# Editing a nanobody against a HEAT repeat domain-containing protein

The target was a HEAT repeat domain-containing protein, and the sequence used may represent just one domain of it.

Target sequence: MSCATSEAALVALDQIDRDHYADRLEAVLSDDHHAARRNALISLFKLRGEDVLDDAIGLAADPSDRVRKWAAHVLGGIDDDRARTTLEGLAMSDDSDIVALTARHARSVDPDRFRRRFAGALEEGDTLLPGEDLLNRQPTL

Starting nanobody (VHH, 113 residues): EVQLVESGGGVVQPGGSLRLSCVASRIDIKYLTIAWYRQTPGNQRDWLATITPKDRTNYADSVKGRFTVSRDNAKNTVYLQMNSLRPEDTALYYCRDVENNYWGQGTLVTVSS

Co-folded model of the target and the binder:
Amino acid sequence: MSCATSEAALVALDQIDRDHYADRLEAVLSDDHHAARRNALISLFKLRGEDVLDDAIGLAADPSDRVRKWAAHVLGGIDDDRARTTLEGLAMSDDSDIVALTARHARSVDPDRFRRRFAGALEEGDTLLPGEDLLNRQPTL
Amino acid sequence: EVQLVESGGGVVQPGGSLRLSCVASRIDIKYLTIAWYRQTPGNQRDWLATITPKDRTNYADSVKGRFTVSRDNAKNTVYLQMNSLRPEDTALYYCRDVENNYWGQGTLVTVSS
């Protein structure tokens, strides 16, 4: 189902239609495979920034700790009280150590500075995220 | 203090339908992400569905196509419509305020001949 995603593929899709691509990514947020859901959230955050707040909060309840970890990363880049409250819940109560740790660190970070680091790594070809994939119809990992 | 109260559970035959309600008090549900879970004896709570303030929904594979989560902001209530019920859907069903981590008391659903 999932396929490899790269920054170059994301840039190519951006040149076609950001809104069309974003709509397709939104559908993938409900995909059966956790890696697809995770990658779709990450890609939506890159495209829409803080507008993904509700989706990130929704995925903070995802059954996969890999998805919840990335929901915490995304929430850390959003300057919003609801993002902060969700991160507090993950930090205090999540049964996955990596999710709780990620949430704790995200609560301590300036959202604007976090977003700039996230965006900058993508522009330089760096990946902030192991196994990050673009939809070449299907994101992976 | 925020409270969530589930209702609508009961006994139903296989193939039947039930609608569960999750009523919130002391908080406006229109700003909340609400998730439904279920639990059988001896097991962890299983996530079923989530609805966001913008009405985006996600479903667990086991319930896709059979369950629908929805919201009525005027009644401060989230619903779980459960269709084509099966014996394995027998469980205690909970709603959860995801961002504030509050849980309801649960409502029992029994699917039995």

The site on the target was mostly helical. It included Glu26, Leu29 and Ser30, a stretch running from Asp54 and Asp55 through Ile57 to Ala61, and Arg82 and Ser93. Loops supplied Asp32, Asp62 and Pro63.

All structures and binding effects described here came from prediction, not measurement. Residues are numbered sequentially along each chain rather than by an antibody scheme. Each candidate was made from, and compared with, the best design up to that point, called the baseline.

## Candidate 1: T33V

According to the prediction, T33V made the binder far better at holding the target. In CDR1, Thr33 had rested against target Ile57. Valine kept that contact and also reached target Asp54. Elsewhere, binder Val98 came against Ile57, while binder Lys64 lost a hydrogen bond to the backbone of target Ser30.

Valine has nearly the shape of threonine, with a methyl in place of the hydroxyl, which probably suited the nonpolar Ile57 better. The edit was carried forward.

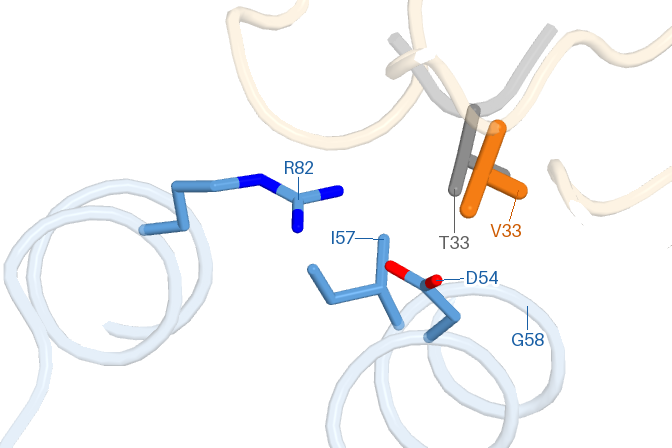
T33V beside target Asp54, Ile57, Gly58 and Arg82, with the old side chain in gray, the new one in orange and target residues in blue. Throughout, dashed lines are the polar contacts of just the one model drawn; only those that persist from model to model count as bonds in the text.

## Candidate 2: P53S

The P53S variant bound the target better in the model. Pro53, in CDR2, had simply leaned on target Asp54, whereas serine hydrogen-bonded to it through both backbone and side chain. Binder Thr52 and the backbone of binder Lys54 also gained hydrogen bonds to Asp54, although binder Arg56 lost one to the backbone of target Glu26.

Proline has no backbone NH, so replacing it plausibly let the loop gather its hydrogen-bond donors around the carboxylate. This candidate became the baseline.

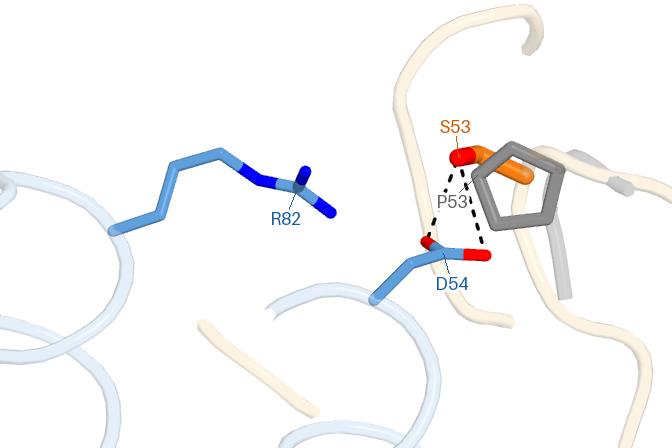
P53S with target Asp54 and Arg82.

## Candidate 3: Y31D, L32K and D55G

Together, Y31D, L32K and D55G yielded a binder predicted to grip the target more firmly than the baseline. In CDR1, Asp31 kept the backbone hydrogen bond that tyrosine had made to target Arg82. Lys32 just grazed that arginine, where leucine had made no lasting contact. Binder position 55, in CDR2, had no stable contact with the target before or after.

These small differences did not explain the gain, and no single edit could be credited. All three were carried forward.

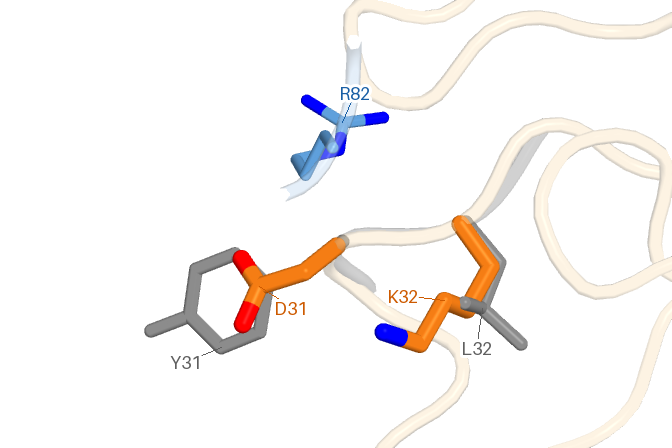
Y31D and L32K with target Arg82.

## Candidate 4: E99P

Assessed for binding, the E99P variant was computed to be weaker than the baseline. Glu99, in CDR3, had lain against target Ile57 and Arg82 and formed a salt bridge with the arginine. Proline retained only the Ile57 contact. Losing the charge pair was the likely cost, and the edit was dropped.

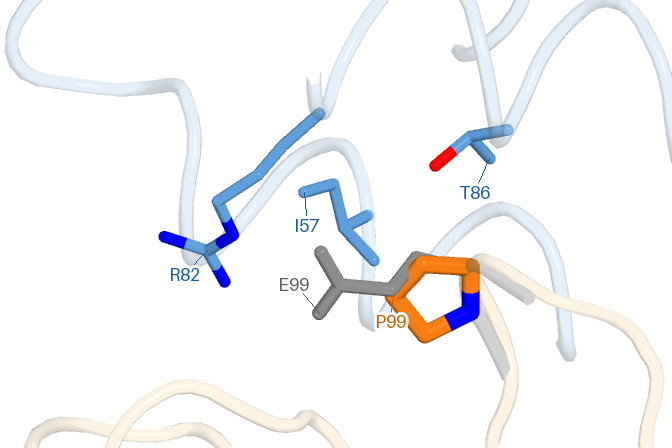
E99P with target Ile57, Arg82 and Thr86.

## Candidate 5: D31I, V33K and T57Q

Under D31I, V33K and T57Q, predicted affinity fell sharply. In the baseline, the backbone of binder Asp31 bonded to target Arg82, binder Val33 sat against target Ile57, and Thr57 in CDR2 brushed target Ser30. The variant could not be placed reliably on the target, so its contacts were unknown.

A long, charged lysine beside Ile57 was a plausible cause, but the effects of the three edits could not be separated. None was kept.

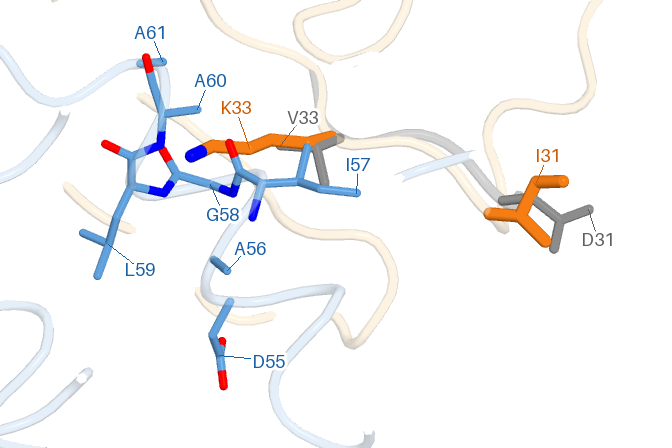
V33K and D31I laid onto the earlier design's pose, with target residues Asp55 through Ala61.

## Candidate 6: N58D

According to the prediction, N58D made the binder worse at holding the target. This CDR2 residue touched target Ser30 in either form, but aspartate put a negative charge near target Asp62. Binder Arg56 also lost its salt bridge to target Glu26 and its packing against Glu26 and target Asp55, meeting target Leu29 instead.

The two side chains are almost the same size, which pointed to charge repulsion as the problem. The baseline stood.

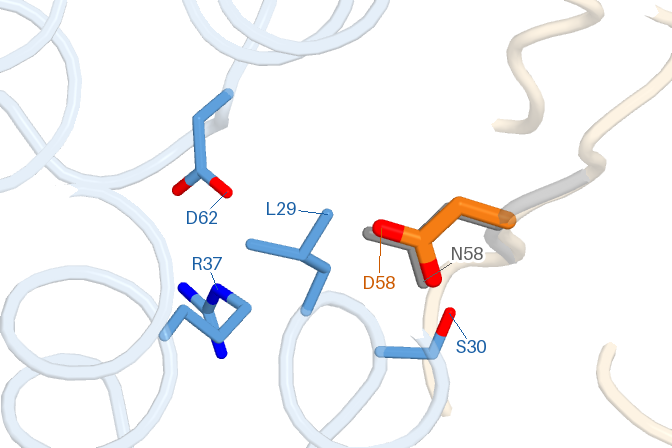
N58D with target Leu29, Ser30, Arg37 and Asp62.

## Candidate 7: V33F

The V33F variant bound far worse in the model. Valine had fitted against target Ile57, but with phenylalanine no trustworthy arrangement of the complex emerged. The aromatic ring was presumably too bulky for this spot, suggesting that nonpolar character alone was not enough. Val33 stayed.

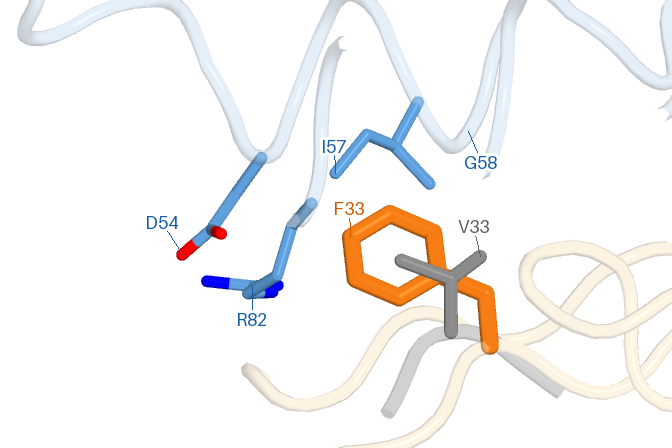
V33F with target Asp54, Ile57, Gly58 and Arg82.

## Candidate 8: S53D

S53D yielded a binder expected to grip the target less firmly than the baseline. Aspartate gained a salt bridge with target Arg82, but gave up serine's hydrogen bonds to target Asp54 and set a like charge beside it. The backbone of binder Lys54 lost its bond to Asp54 too.

The new charge pair apparently could not repay the disruption around that carboxylate. The edit was not kept.

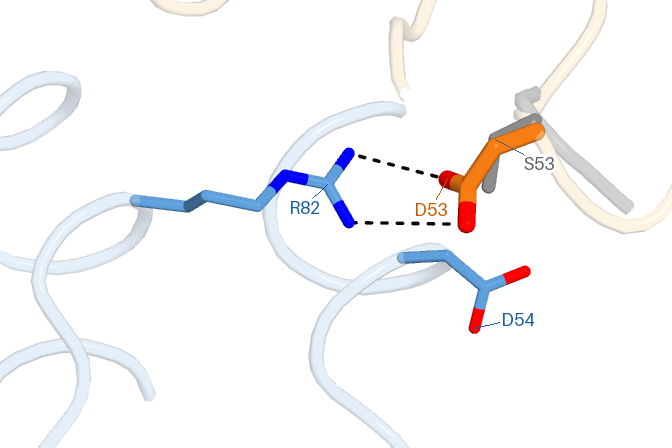
S53D with target Asp54 and Arg82.

## Candidate 9: S53T

The S53T variant was computed to bind about as strongly as the baseline. Threonine preserved serine's backbone and side-chain hydrogen bonds to target Asp54 and added some packing against it. There seemed to be room for the extra methyl but no clear benefit from it, so Ser53 remained.

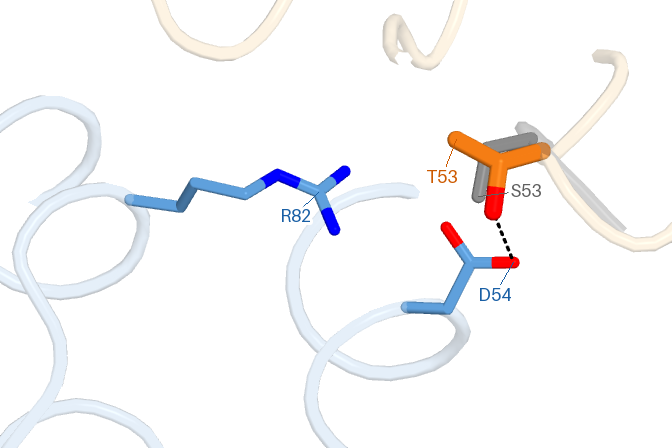
S53T with target Asp54 and Arg82.

## Candidate 10: D31T

Under D31T, predicted affinity held roughly steady. Threonine made the same backbone hydrogen bond to target Arg82 as aspartate, and as tyrosine before it. A main-chain contact can survive a change of side chain, and the result suggested that negative charge at binder position 31 mattered little. The baseline kept Asp31.

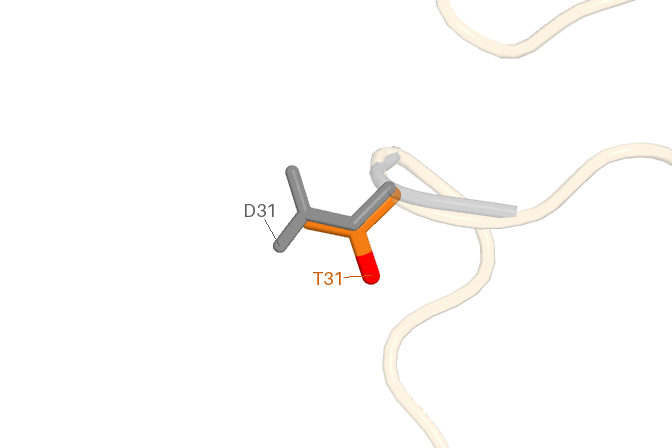
D31T, with no target residue close enough to be drawn.

## Candidate 11: E99L

By the prediction, E99L left the binder worse at holding the target. Leucine lay against target Ile57 and Arg82, as glutamate had, and also reached target Thr85, but it could not form the salt bridge.

With the packing preserved here, and proline also unfavorable, the charge pair with Arg82 looked like the main thing glutamate offered. Glu99 was retained.

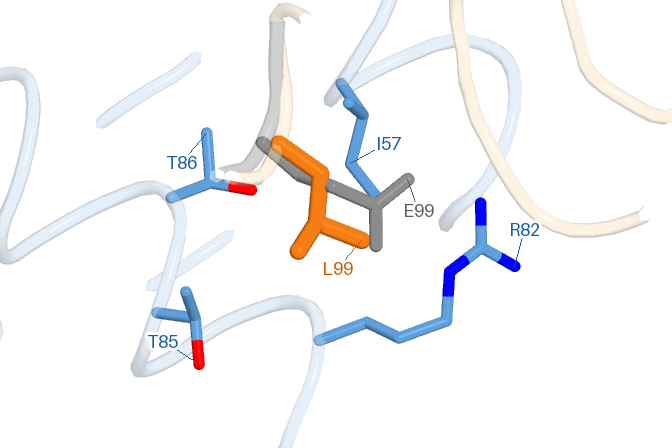
E99L with target Ile57, Arg82, Thr85 and Thr86.

## Candidate 12: V33Q

The V33Q variant bound the target far worse in the model. Glutamine touched target Asp54 and Gly58 in addition to valine's partner, Ile57. However, binder Thr52 and the backbones of binder Ser53 and Lys54 all lost hydrogen bonds to Asp54, and binder Lys32 came near the like charge of target Arg82. New contacts from binder Arg56 to target Leu29 and from the backbone of binder Thr57 to target Ser30 did not compensate.

The longer, polar side chain probably crowded CDR2 out of its fit around Asp54. The edit was discarded.

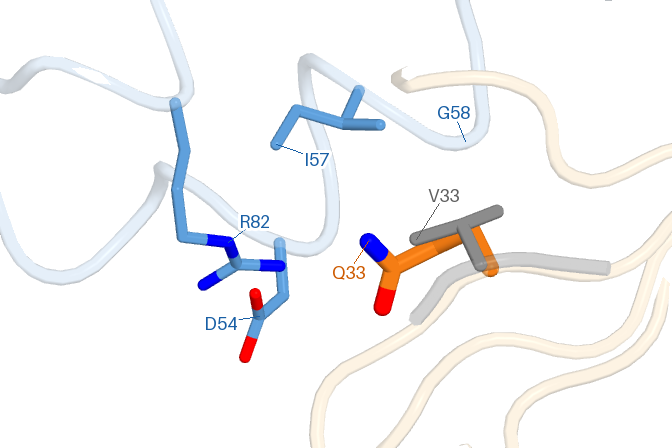
V33Q with target Asp54, Ile57, Gly58 and Arg82.

## Candidate 13: V33T

V33T, a return to the starting residue, yielded a binder predicted to grip less firmly than the baseline. Threonine still met target Ile57, but binder Glu99 no longer packed against target Arg82. As in the first candidate, a methyl appeared to suit this surface better than a hydroxyl of similar size. The baseline was unchanged.

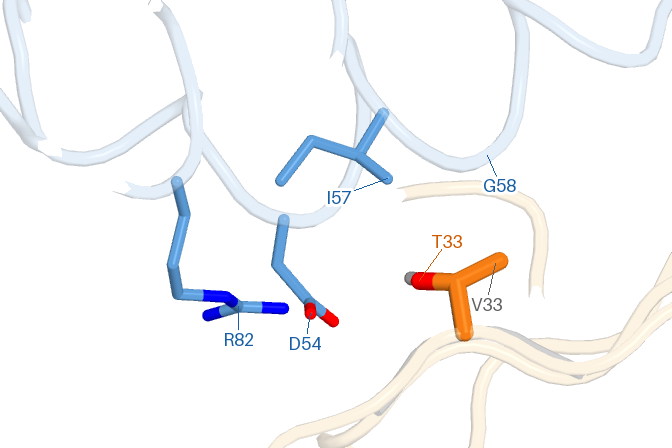
V33T with target Asp54, Ile57, Gly58 and Arg82.

## Candidate 14: R56S

The R56S variant was computed to bind less strongly than the baseline. Arg56, in CDR2, had stretched along target Glu26 and Asp55 and formed salt bridges with both. Serine made only glancing contact with Asp55. It most likely lacked the reach and the positive charge to engage this acidic patch, and Arg56 was kept.

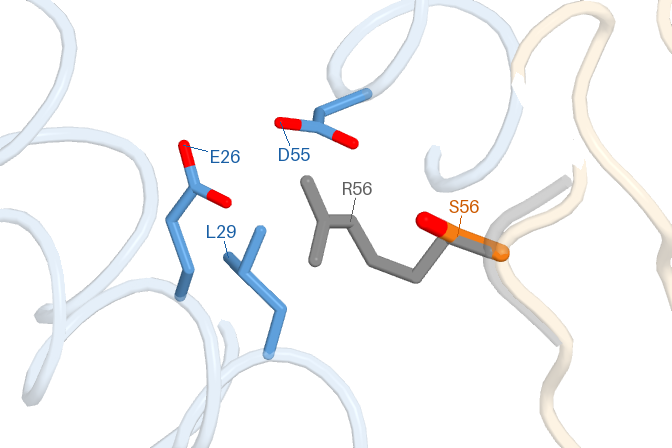
R56S with target Glu26, Leu29 and Asp55.

## Candidate 15: S53A

Under S53A, modelled affinity stayed about level. Alanine lost the side-chain hydrogen bond to target Asp54 but kept the backbone one. The hydroxyl therefore seemed dispensable, and the earlier gain from P53S probably came from removing proline and freeing the backbone. Ser53 stayed in the baseline.

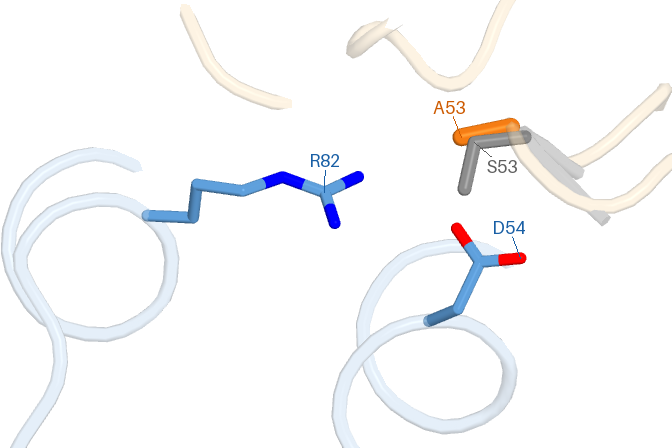
S53A with target Asp54 and Arg82.

## Candidate 16: K32R

According to the prediction, K32R made the binder neither clearly better nor clearly worse at holding the target. Lysine and arginine each only skimmed target Arg82. Exchanging one long, positive side chain for another at the fringe of the interface apparently changed little, and the edit was not adopted.

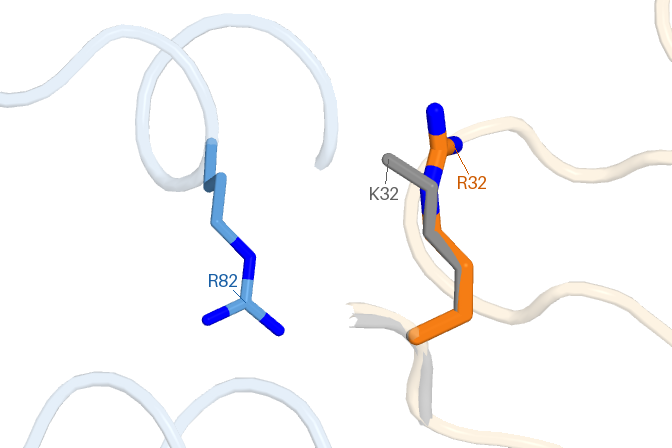
K32R with target Arg82.

## The best design

The best design overall was candidate 3, which carried Y31D, L32K, T33V, P53S and D55G. It was predicted to bind far better than the starting nanobody, and its interface was modelled with confidence.

Final sequence: EVQLVESGGGVVQPGGSLRLSCVASRIDIKDKVIAWYRQTPGNQRDWLATITSKGRTNYADSVKGRFTVSRDNAKNTVYLQMNSLRPEDTALYYCRDVENNYWGQGTLVTVSS

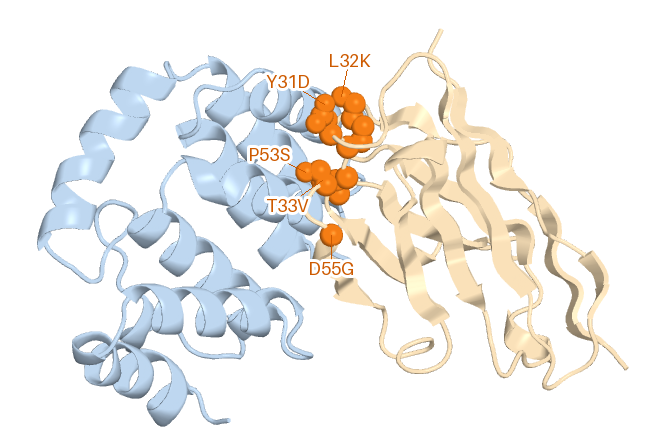
The whole final complex, with the target in pale blue, the binder in pale orange and the side chains that differ from the start as orange spheres.

## What this target wants from a binder

The predictions favored a compact, nonpolar side chain at binder position 33, against target Ile57, with binder Val98 covering target Ile57, Ala60 and Ala61. Valine was the best residue tried at 33. They also favored binder residues 52 to 54 hydrogen-bonding to target Asp54, with a small, neutral residue offering a backbone NH at 53. Serine, threonine and alanine served about equally.

Complementary charges were preferred at binder Arg56, facing target Glu26 and Asp55, and at binder Glu99, facing target Arg82. Binder positions 31 and 32 tolerated the single edits tried. Binder Trp47, Lys64 and Asn101 contacted target Pro63, Asp32 and Ser93, respectively, but their importance was not tested.

The predictions argued against bulky or polar side chains at binder position 33, proline at 53, and uncharged replacements at 56 or 99. They also disfavored aspartate at binder position 53 or 58, where it faced the negative charge of target Asp54 or Asp62.